A binder to this site had to reconcile different kinds of chemistry within a small area, because lysine, arginine and histidine side chains lay beside nonpolar groups and exposed backbone. Covering such a surface can shield its nonpolar parts from water, but any polar group buried along the way needs a new partner. The target was an Rrf2 family transcriptional regulator from Bacteroidota, possibly a single domain of it, and the binder was a 120-residue nanobody. All structures and outcomes described here were predicted computationally, and none was tested by experiment.

Target sequence: MAKFFNVSEAASIGIHSMVLIAKSEGILNVTKISEIMGFSRHHVAKVMQKLSKAGVVIGTRGPAGGFVLAMKPIDITLLLIYESIEGKIIDRDCPFDYPVCPFNKCLLDNMANDINKTFKDYMMSRTLDYYLKNGY

Starting nanobody sequence: QVQLQESGGGLVQPGGSLRLSCAASGSDFIALDAGWYRQTPGNQRELVATIEDDGSADYADSLKGRFTISRENAENTVYLQMNSLKPEDTAIYYCKYNILDENDYFADYWGQGTQVTVSS

Co-folded model of the target and the binder:
Amino acid sequence: MAKFFNVSEAASIGIHSMVLIAKSEGILNVTKISEIMGFSRHHVAKVMQKLSKAGVVIGTRGPAGGFVLAMKPIDITLLLIYESIEGKIIDRDCPFDYPVCPFNKCLLDNMANDINKTFKDYMMSRTLDYYLKNGY
Amino acid sequence: QVQLQESGGGLVQPGGSLRLSCAASGSDFIALDAGWYRQTPGNQRELVATIEDDGSADYADSLKGRFTISRENAENTVYLQMNSLKPEDTAIYYCKYNILDENDYFADYWGQGTQVTVSS
């Protein structure tokens, strides 16, 4: 079992859907996102539910209803999207899941936490505003 | 429109067990999270347990593993197994579903409630 961050299908759906919503001139709902991305309505619905619970998007009612951003594009990082879906990335004393370590120093040093830091730094450096302004 | 039907409540002696069930029915909906709440007179509803569509469950700390929530996604039914019941568990128990309806709108649906009474 991996002790690092997870780049799941859910995280992929969330990141791509949020960029689509930010770029769209029209309102996108679960059905339209599902059609554009080719993921099931259920998977998209679950991801959008998590983003809504996190306060990143707002669902609007009515025949023309769908999702709008709850925050400015500059304030929505890929890290916020990722952690809204997968939970916060947490550093650990040991990347392996075992009860007792016979060594006085970790055999992997701080490698897992260094990888997590690199991932977090990249994801923090990218906002929805970045994608709106850079030809995506 | 989605309808919720709760069952399984009743009168039981301390130390006894009950199994509550809640079935969601209706046309063209996606059932997401579900849960059980309970309410005593004069108080707000309090969380008992929640379960996500993948089976991940969370419980109120005070229940000490006496209650187990589970679900059958094919039947859109959620269950609450209540063991080692105590008089303080006496309450009306409500199920809740979070649903995506046919218009892609998220909504919480509540059951009508089922009475659980634990008395000697």

Residues were numbered sequentially along each chain, without an antibody numbering scheme. The starting design used all three of its binding loops, CDR1, CDR2 and CDR3. They met a helical stretch of the target that included Arg41, His42, Lys46, Gln49 and Lys53, together with a patch around Val30 and the nearby Arg61 and Phe67. Each mutant carried one swap and was compared with the current lead, initially the starting design.

With Asp104→Glu in CDR3, computed binding went up. The aspartate had rested against target Asn29 and Val30, formed hydrogen bonds to the backbone of Val30 and Thr31 and to the Thr31 side chain, and made a salt bridge with Arg41. Glutamate retained all of this and also packed against Thr31. Elsewhere, binder Ile30 reached target Ala45, and binder Tyr105 reached Gly59. The extra methylene may have let the carboxylate meet its partners while the loop settled more closely. This mutant became the current lead.

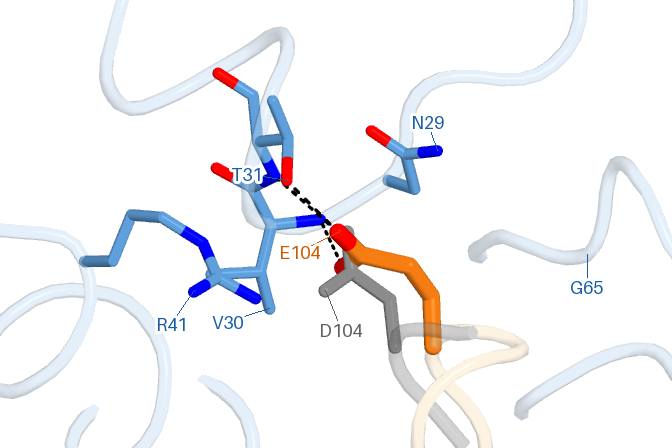
Asp104→Glu beside target Asn29, Val30, Thr31 and Arg41, with the old side chain in gray, the new one in orange and target residues in blue. Dashes in these pictures mark polar contacts in a single prediction; the text counts only contacts that most of the models share.

The Asn98→Glu mutant, also altered in CDR3, ranked higher than the current lead. Asparagine had hydrogen-bonded to target Gln49, and glutamate kept that bond while adding a salt bridge with Lys53. Binder Asp33 lost its own hydrogen bond to Gln49, and Tyr105 left Gly59. A longer, negatively charged side chain able to engage the amide and the lysine together apparently outweighed those losses. Glu98 was carried forward with Glu104.

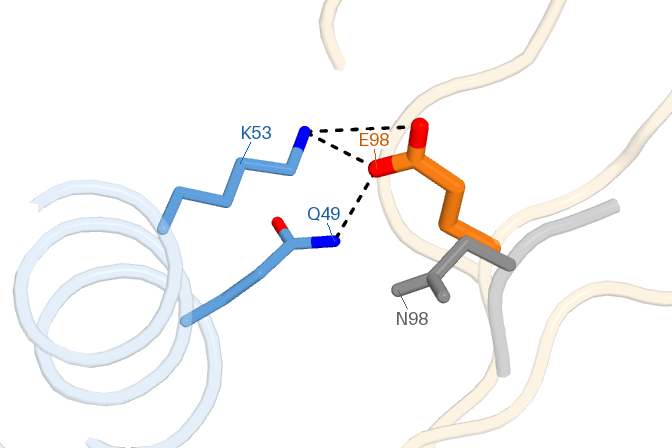
Asn98→Glu with target Gln49 and Lys53.

The calculation favored Tyr105→Leu in CDR3. In the current lead, the tyrosine lay against target Thr60 and Arg61. Leucine covered the same residues and Gly59 as well, while its binder neighbor Phe106 gained contact with Ser52. Because glycine has no side chain, a compact aliphatic group may have approached this stretch more closely than the aromatic ring could. Leu105 joined the two glutamates in the current lead.

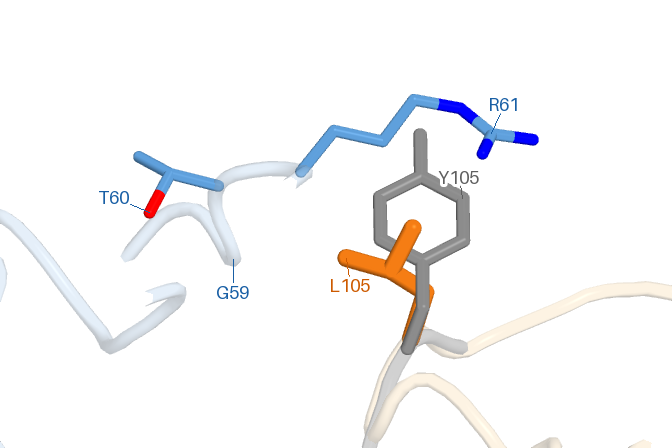
Tyr105→Leu with target Gly59, Thr60 and Arg61.

Phe106→Ala, at the adjacent CDR3 position, was predicted to be very harmful. The phenyl ring had been nestled among target Met48, Gln49, Ser52 and Phe67, bridging helix and strand. With only a methyl group in its place, the nanobody could no longer be positioned reliably on the target. This suggested that the ring was a major nonpolar anchor, and Phe106 was retained.

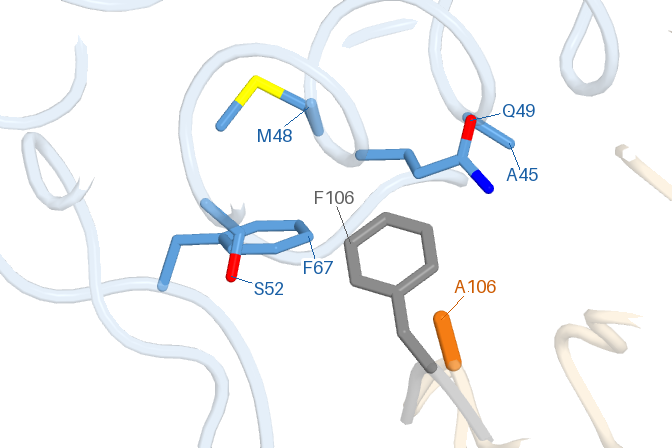
Phe106→Ala with target Met48, Gln49, Ser52 and Phe67.

In CDR1, Leu32→Ile lowered computed binding. Both isomers lay against Ala45, Lys46 and Gln49 on the target helix, and the only contact lost was between binder Leu105 and target Gly59. Branching closer to the backbone might have shifted the nanobody a little, but the contacts gave no clear explanation. Leucine stayed.

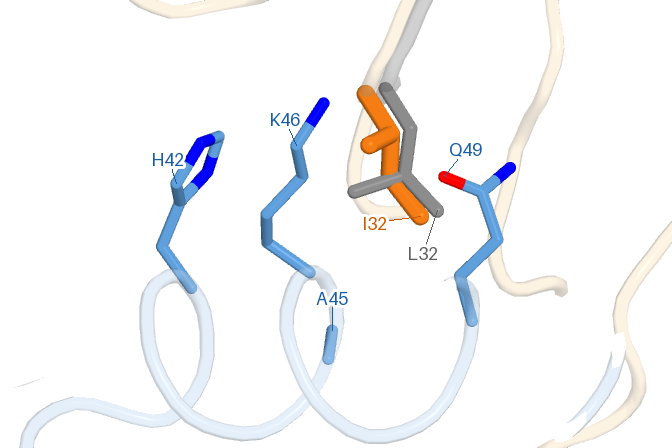
Leu32→Ile with target Ala45, Lys46 and Gln49.

Asp33→Asn, also in CDR1, left the ranking essentially unchanged. The aspartate had formed salt bridges with target Lys46 and Lys53, whereas the neutral amide only grazed Gln49 and Lys53. The charge at this position therefore seemed dispensable, perhaps because other binder carboxylates already paired with these lysines. The current lead kept Asp33.

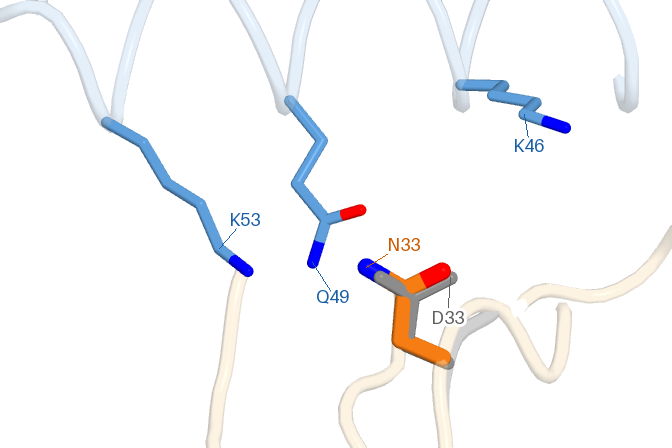
Asp33→Asn with target Lys46, Gln49 and Lys53.

Computed binding fell sharply with Leu100→Gln in CDR3. Like leucine, glutamine touched target Val30, but binder Glu104 lost its hydrogen bond to the Thr31 backbone and its salt bridge with Arg41. A polar amide was probably a poor partner for the valine, and leucine may also have helped to hold the loop so that Glu104 was correctly aimed. The swap was discarded.

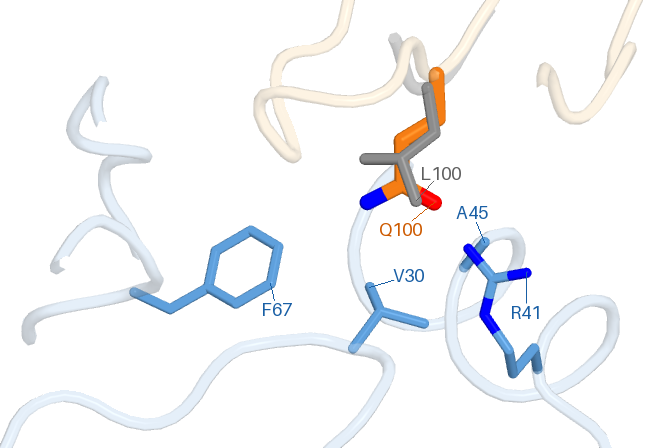
Leu100→Gln with target Val30, Arg41, Ala45 and Phe67.

The CDR1 swap Leu32→Pro was strongly disfavored by the calculation. Leucine had covered target Ala45, Lys46 and Gln49, while the proline mutant yielded no dependable binding arrangement. Proline has a shorter reach, restricts the backbone and lacks an amide hydrogen, so it could have both removed packing and distorted the loop. Together with the isoleucine result, this suggested that shape mattered here as well as nonpolar character. Leu32 again remained.

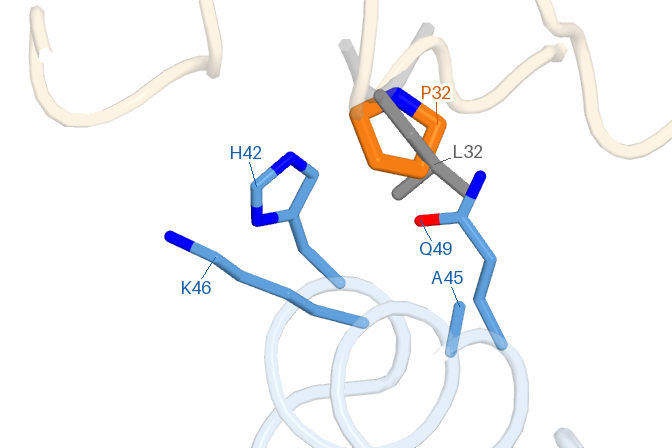
Leu32→Pro with target Ala45, Lys46 and Gln49.

Glu52→Tyr in CDR2 gave a mutant that ranked lower. In the current lead, the glutamate made a salt bridge with target Lys46. Tyrosine found no lasting partner on the target, and the neighboring binder Asp53 also lost its salt bridge to that lysine. The bulky ring presumably disturbed the polar arrangement around Lys46, and it was not adopted.

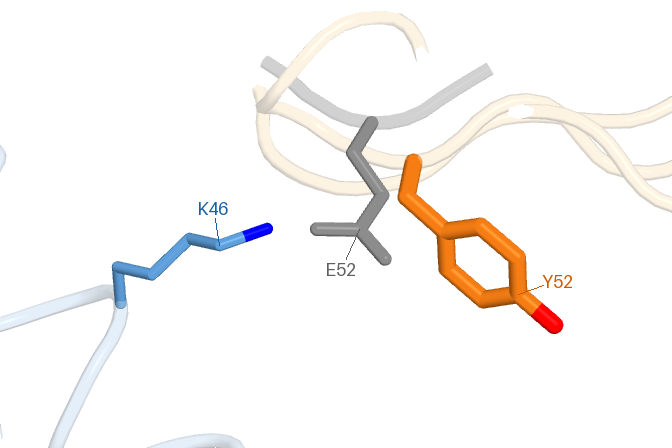
Glu52→Tyr with target Lys46.

For Glu104→Asp, which restored the original CDR3 residue in the current lead, computed binding went down steeply. Aspartate kept the salt bridge with target Arg41, the bonds to Thr31 and the packing against Asn29 and Val30. It gave up the hydrogen bond to the Val30 backbone but formed one to Asn29, and binder Leu100 gained contact with Ala45. These modest changes did not readily account for so large a drop. The direction nevertheless agreed with the earlier comparison, suggesting that side-chain length mattered, and Glu104 was kept.

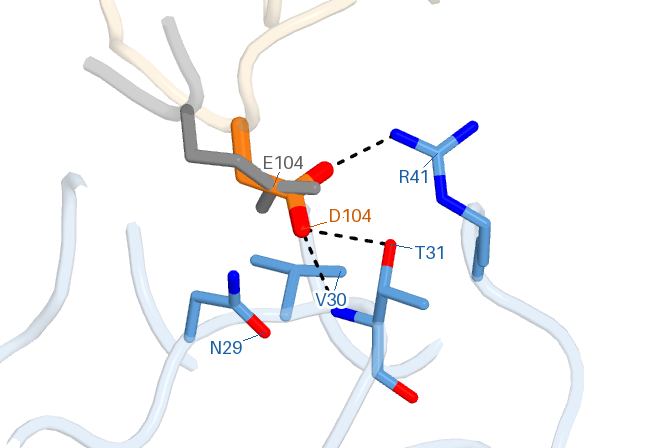
Glu104→Asp with target Asn29, Val30, Thr31 and Arg41.

Glu52→Gln in CDR2 was predicted to be harmless, though without benefit. The salt bridge with target Lys46 gave way to a hydrogen bond with the same residue. Set beside the tyrosine mutant, this implied that a similarly sized polar group able to reach the lysine was sufficient, with or without a charge. The current lead retained glutamate.

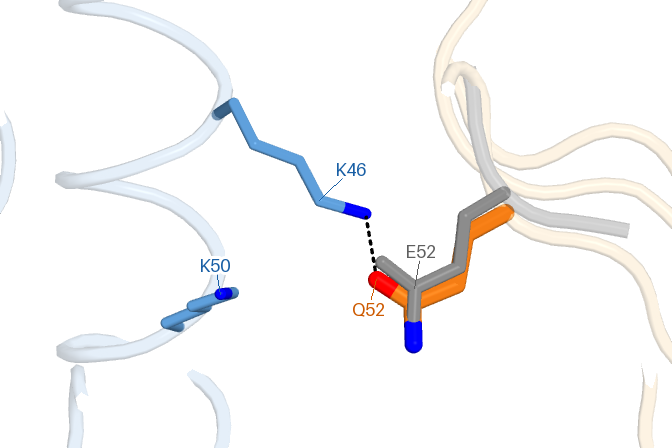
Glu52→Gln with target Lys46 and Lys50.

The Asp33→Tyr mutant, changed in CDR1, ranked far lower. The salt bridges with target Lys46 and Lys53 disappeared, the ring lay against Gln49, and binder Leu100 picked up Ala45. Since asparagine had given up the same salt bridges at no evident cost, loss of charge was an unlikely sole cause. More plausibly, the ring was too large for this polar part of the interface. Asp33 was left in place.

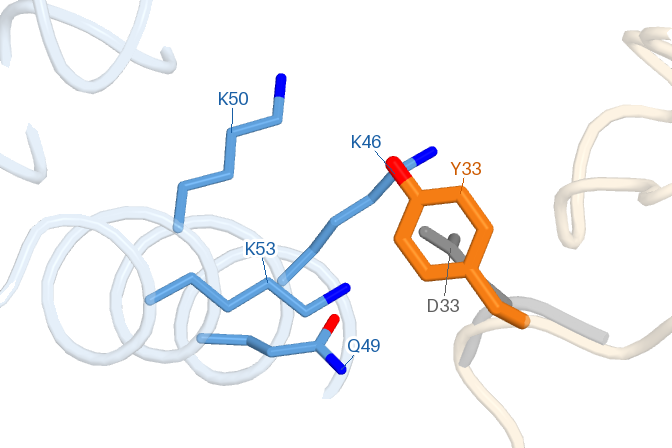
Asp33→Tyr with target Lys46, Gln49 and Lys53.

The calculation disfavored the CDR3 charge reversal Glu104→Lys. Glutamate's hydrogen bonds to target Val30 and Thr31 and its salt bridge with Arg41 were lost, and lysine instead touched Asn29 and Gly65. Binder Asn103 formed a backbone-to-backbone hydrogen bond with target Gly62, while Glu52 separated from Lys46. A positive group was probably ill suited to a site flanked by arginine and backbone hydrogen-bond donors. The new backbone bond may have compensated in part, but the contacts left it unclear why lysine cost less than aspartate had. The swap was not retained.

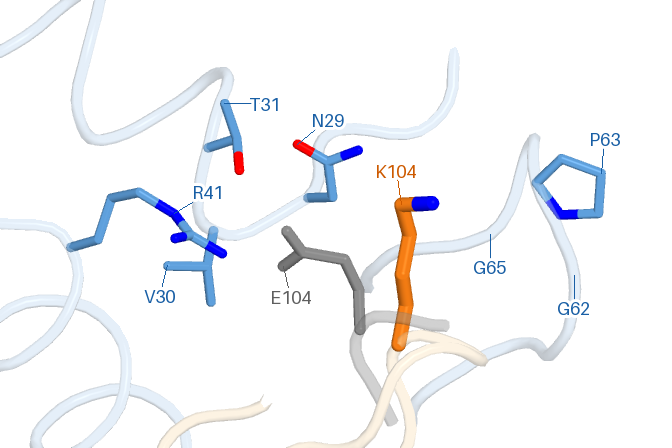
Glu104→Lys with target Asn29, Val30, Thr31, Arg41, Gly62 and Gly65.

Asp53→Gly in CDR2 was predicted to be harmful. The aspartate had lain against target His42, hydrogen-bonded to it and formed a salt bridge with Lys46. Glycine maintained no contact with the target. Loss of these interactions was the simplest explanation, although added loop flexibility could have contributed. The current lead kept Asp53.

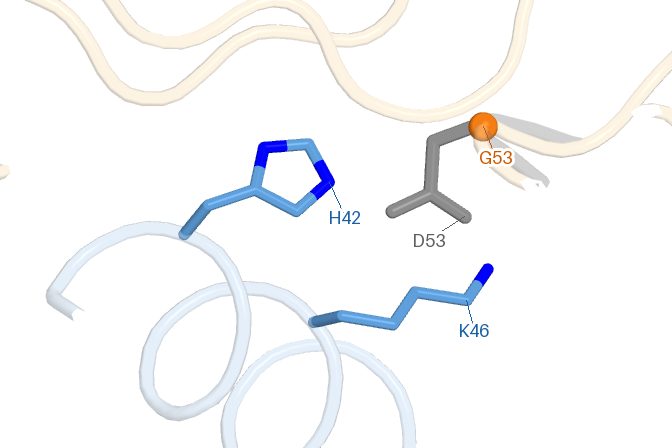
Asp53→Gly with target His42 and Lys46.

Enlarging a CDR3 side chain through Leu100→Trp drove computed binding far down. The indole extended beyond leucine's partner, target Val30, to Ala45 and Phe67, and binder Glu102 gained a salt bridge with Arg41. However, Glu104 lost its packing against Asn29 and its hydrogen bonds to the Val30 and Thr31 backbone. As with glutamine, replacing Leu100 appeared to unsettle Glu104, and the wider contact did not make up for it. Leucine was retained.

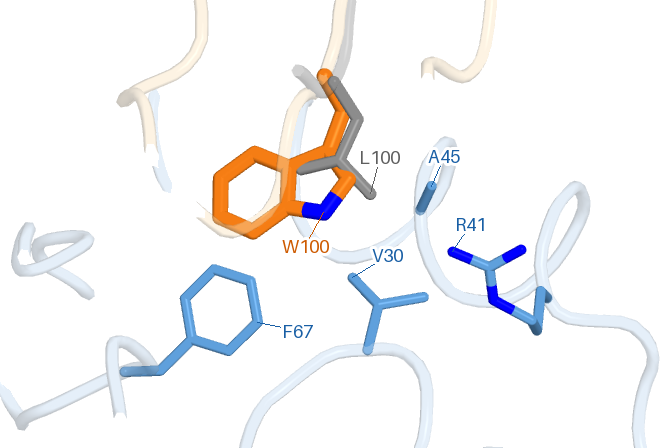
Leu100→Trp with target Val30, Arg41, Ala45 and Phe67.

Computed binding held roughly steady with Asp28→Asn in CDR1. The aspartate had only brushed target Arg41, and asparagine had no persistent contact. This position seemed to lie at the rim of the interface, where its charge contributed little. The swap was not carried forward.

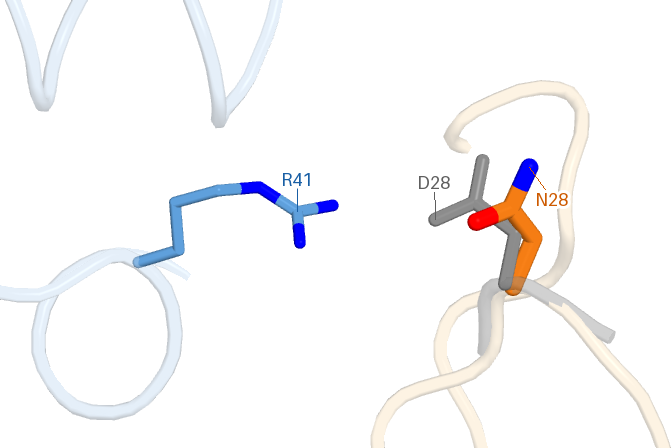
Asp28→Asn with target Arg41.

The best design overall combined Asn98→Glu, Asp104→Glu and Tyr105→Leu, all in CDR3. It ranked far higher than the starting nanobody, although confidence in its predicted interface was only moderate.

Final nanobody sequence: QVQLQESGGGLVQPGGSLRLSCAASGSDFIALDAGWYRQTPGNQRELVATIEDDGSADYADSLKGRFTISRENAENTVYLQMNSLKPEDTAIYYCKYEILDENELFADYWGQGTQVTVSS

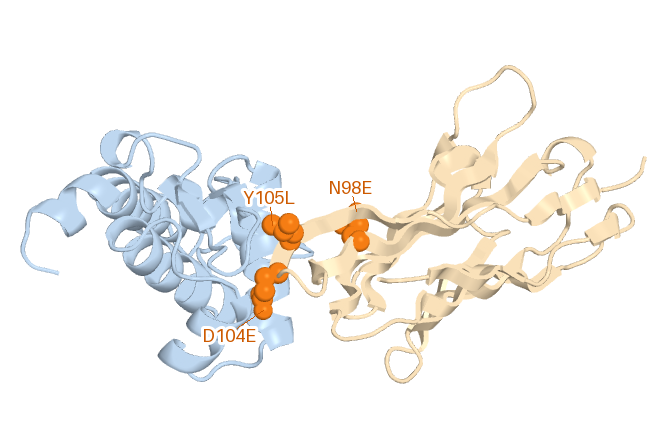
The whole final complex, with the target in pale blue, the binder in pale orange and the side chains that differ from the start as orange spheres.

Taken together, the predictions favored well-fitted nonpolar side chains combined with carboxylates of the right reach. The nonpolar part of the modelled interface rested on binder Phe106 between target Met48 and Phe67, Leu100 against Val30, Leu32 against the helix at Ala45, and Leu105 along Gly59 to Arg61. Binder Ile30 also contacted the helix but was never varied. The polar part called for glutamate at binder position 104, facing target Val30, Thr31 and Arg41, glutamate at 98, facing Gln49 and Lys53, and aspartate at 53, facing His42 and Lys46. Binder positions 28, 33 and 52 each accepted a neutral amide of similar size. The predictions argued against tyrosine at 33 or 52, isoleucine or proline at 32, stripping the side chain from 53 or 106, a polar or oversized residue at 100, and a shorter or positively charged one at 104.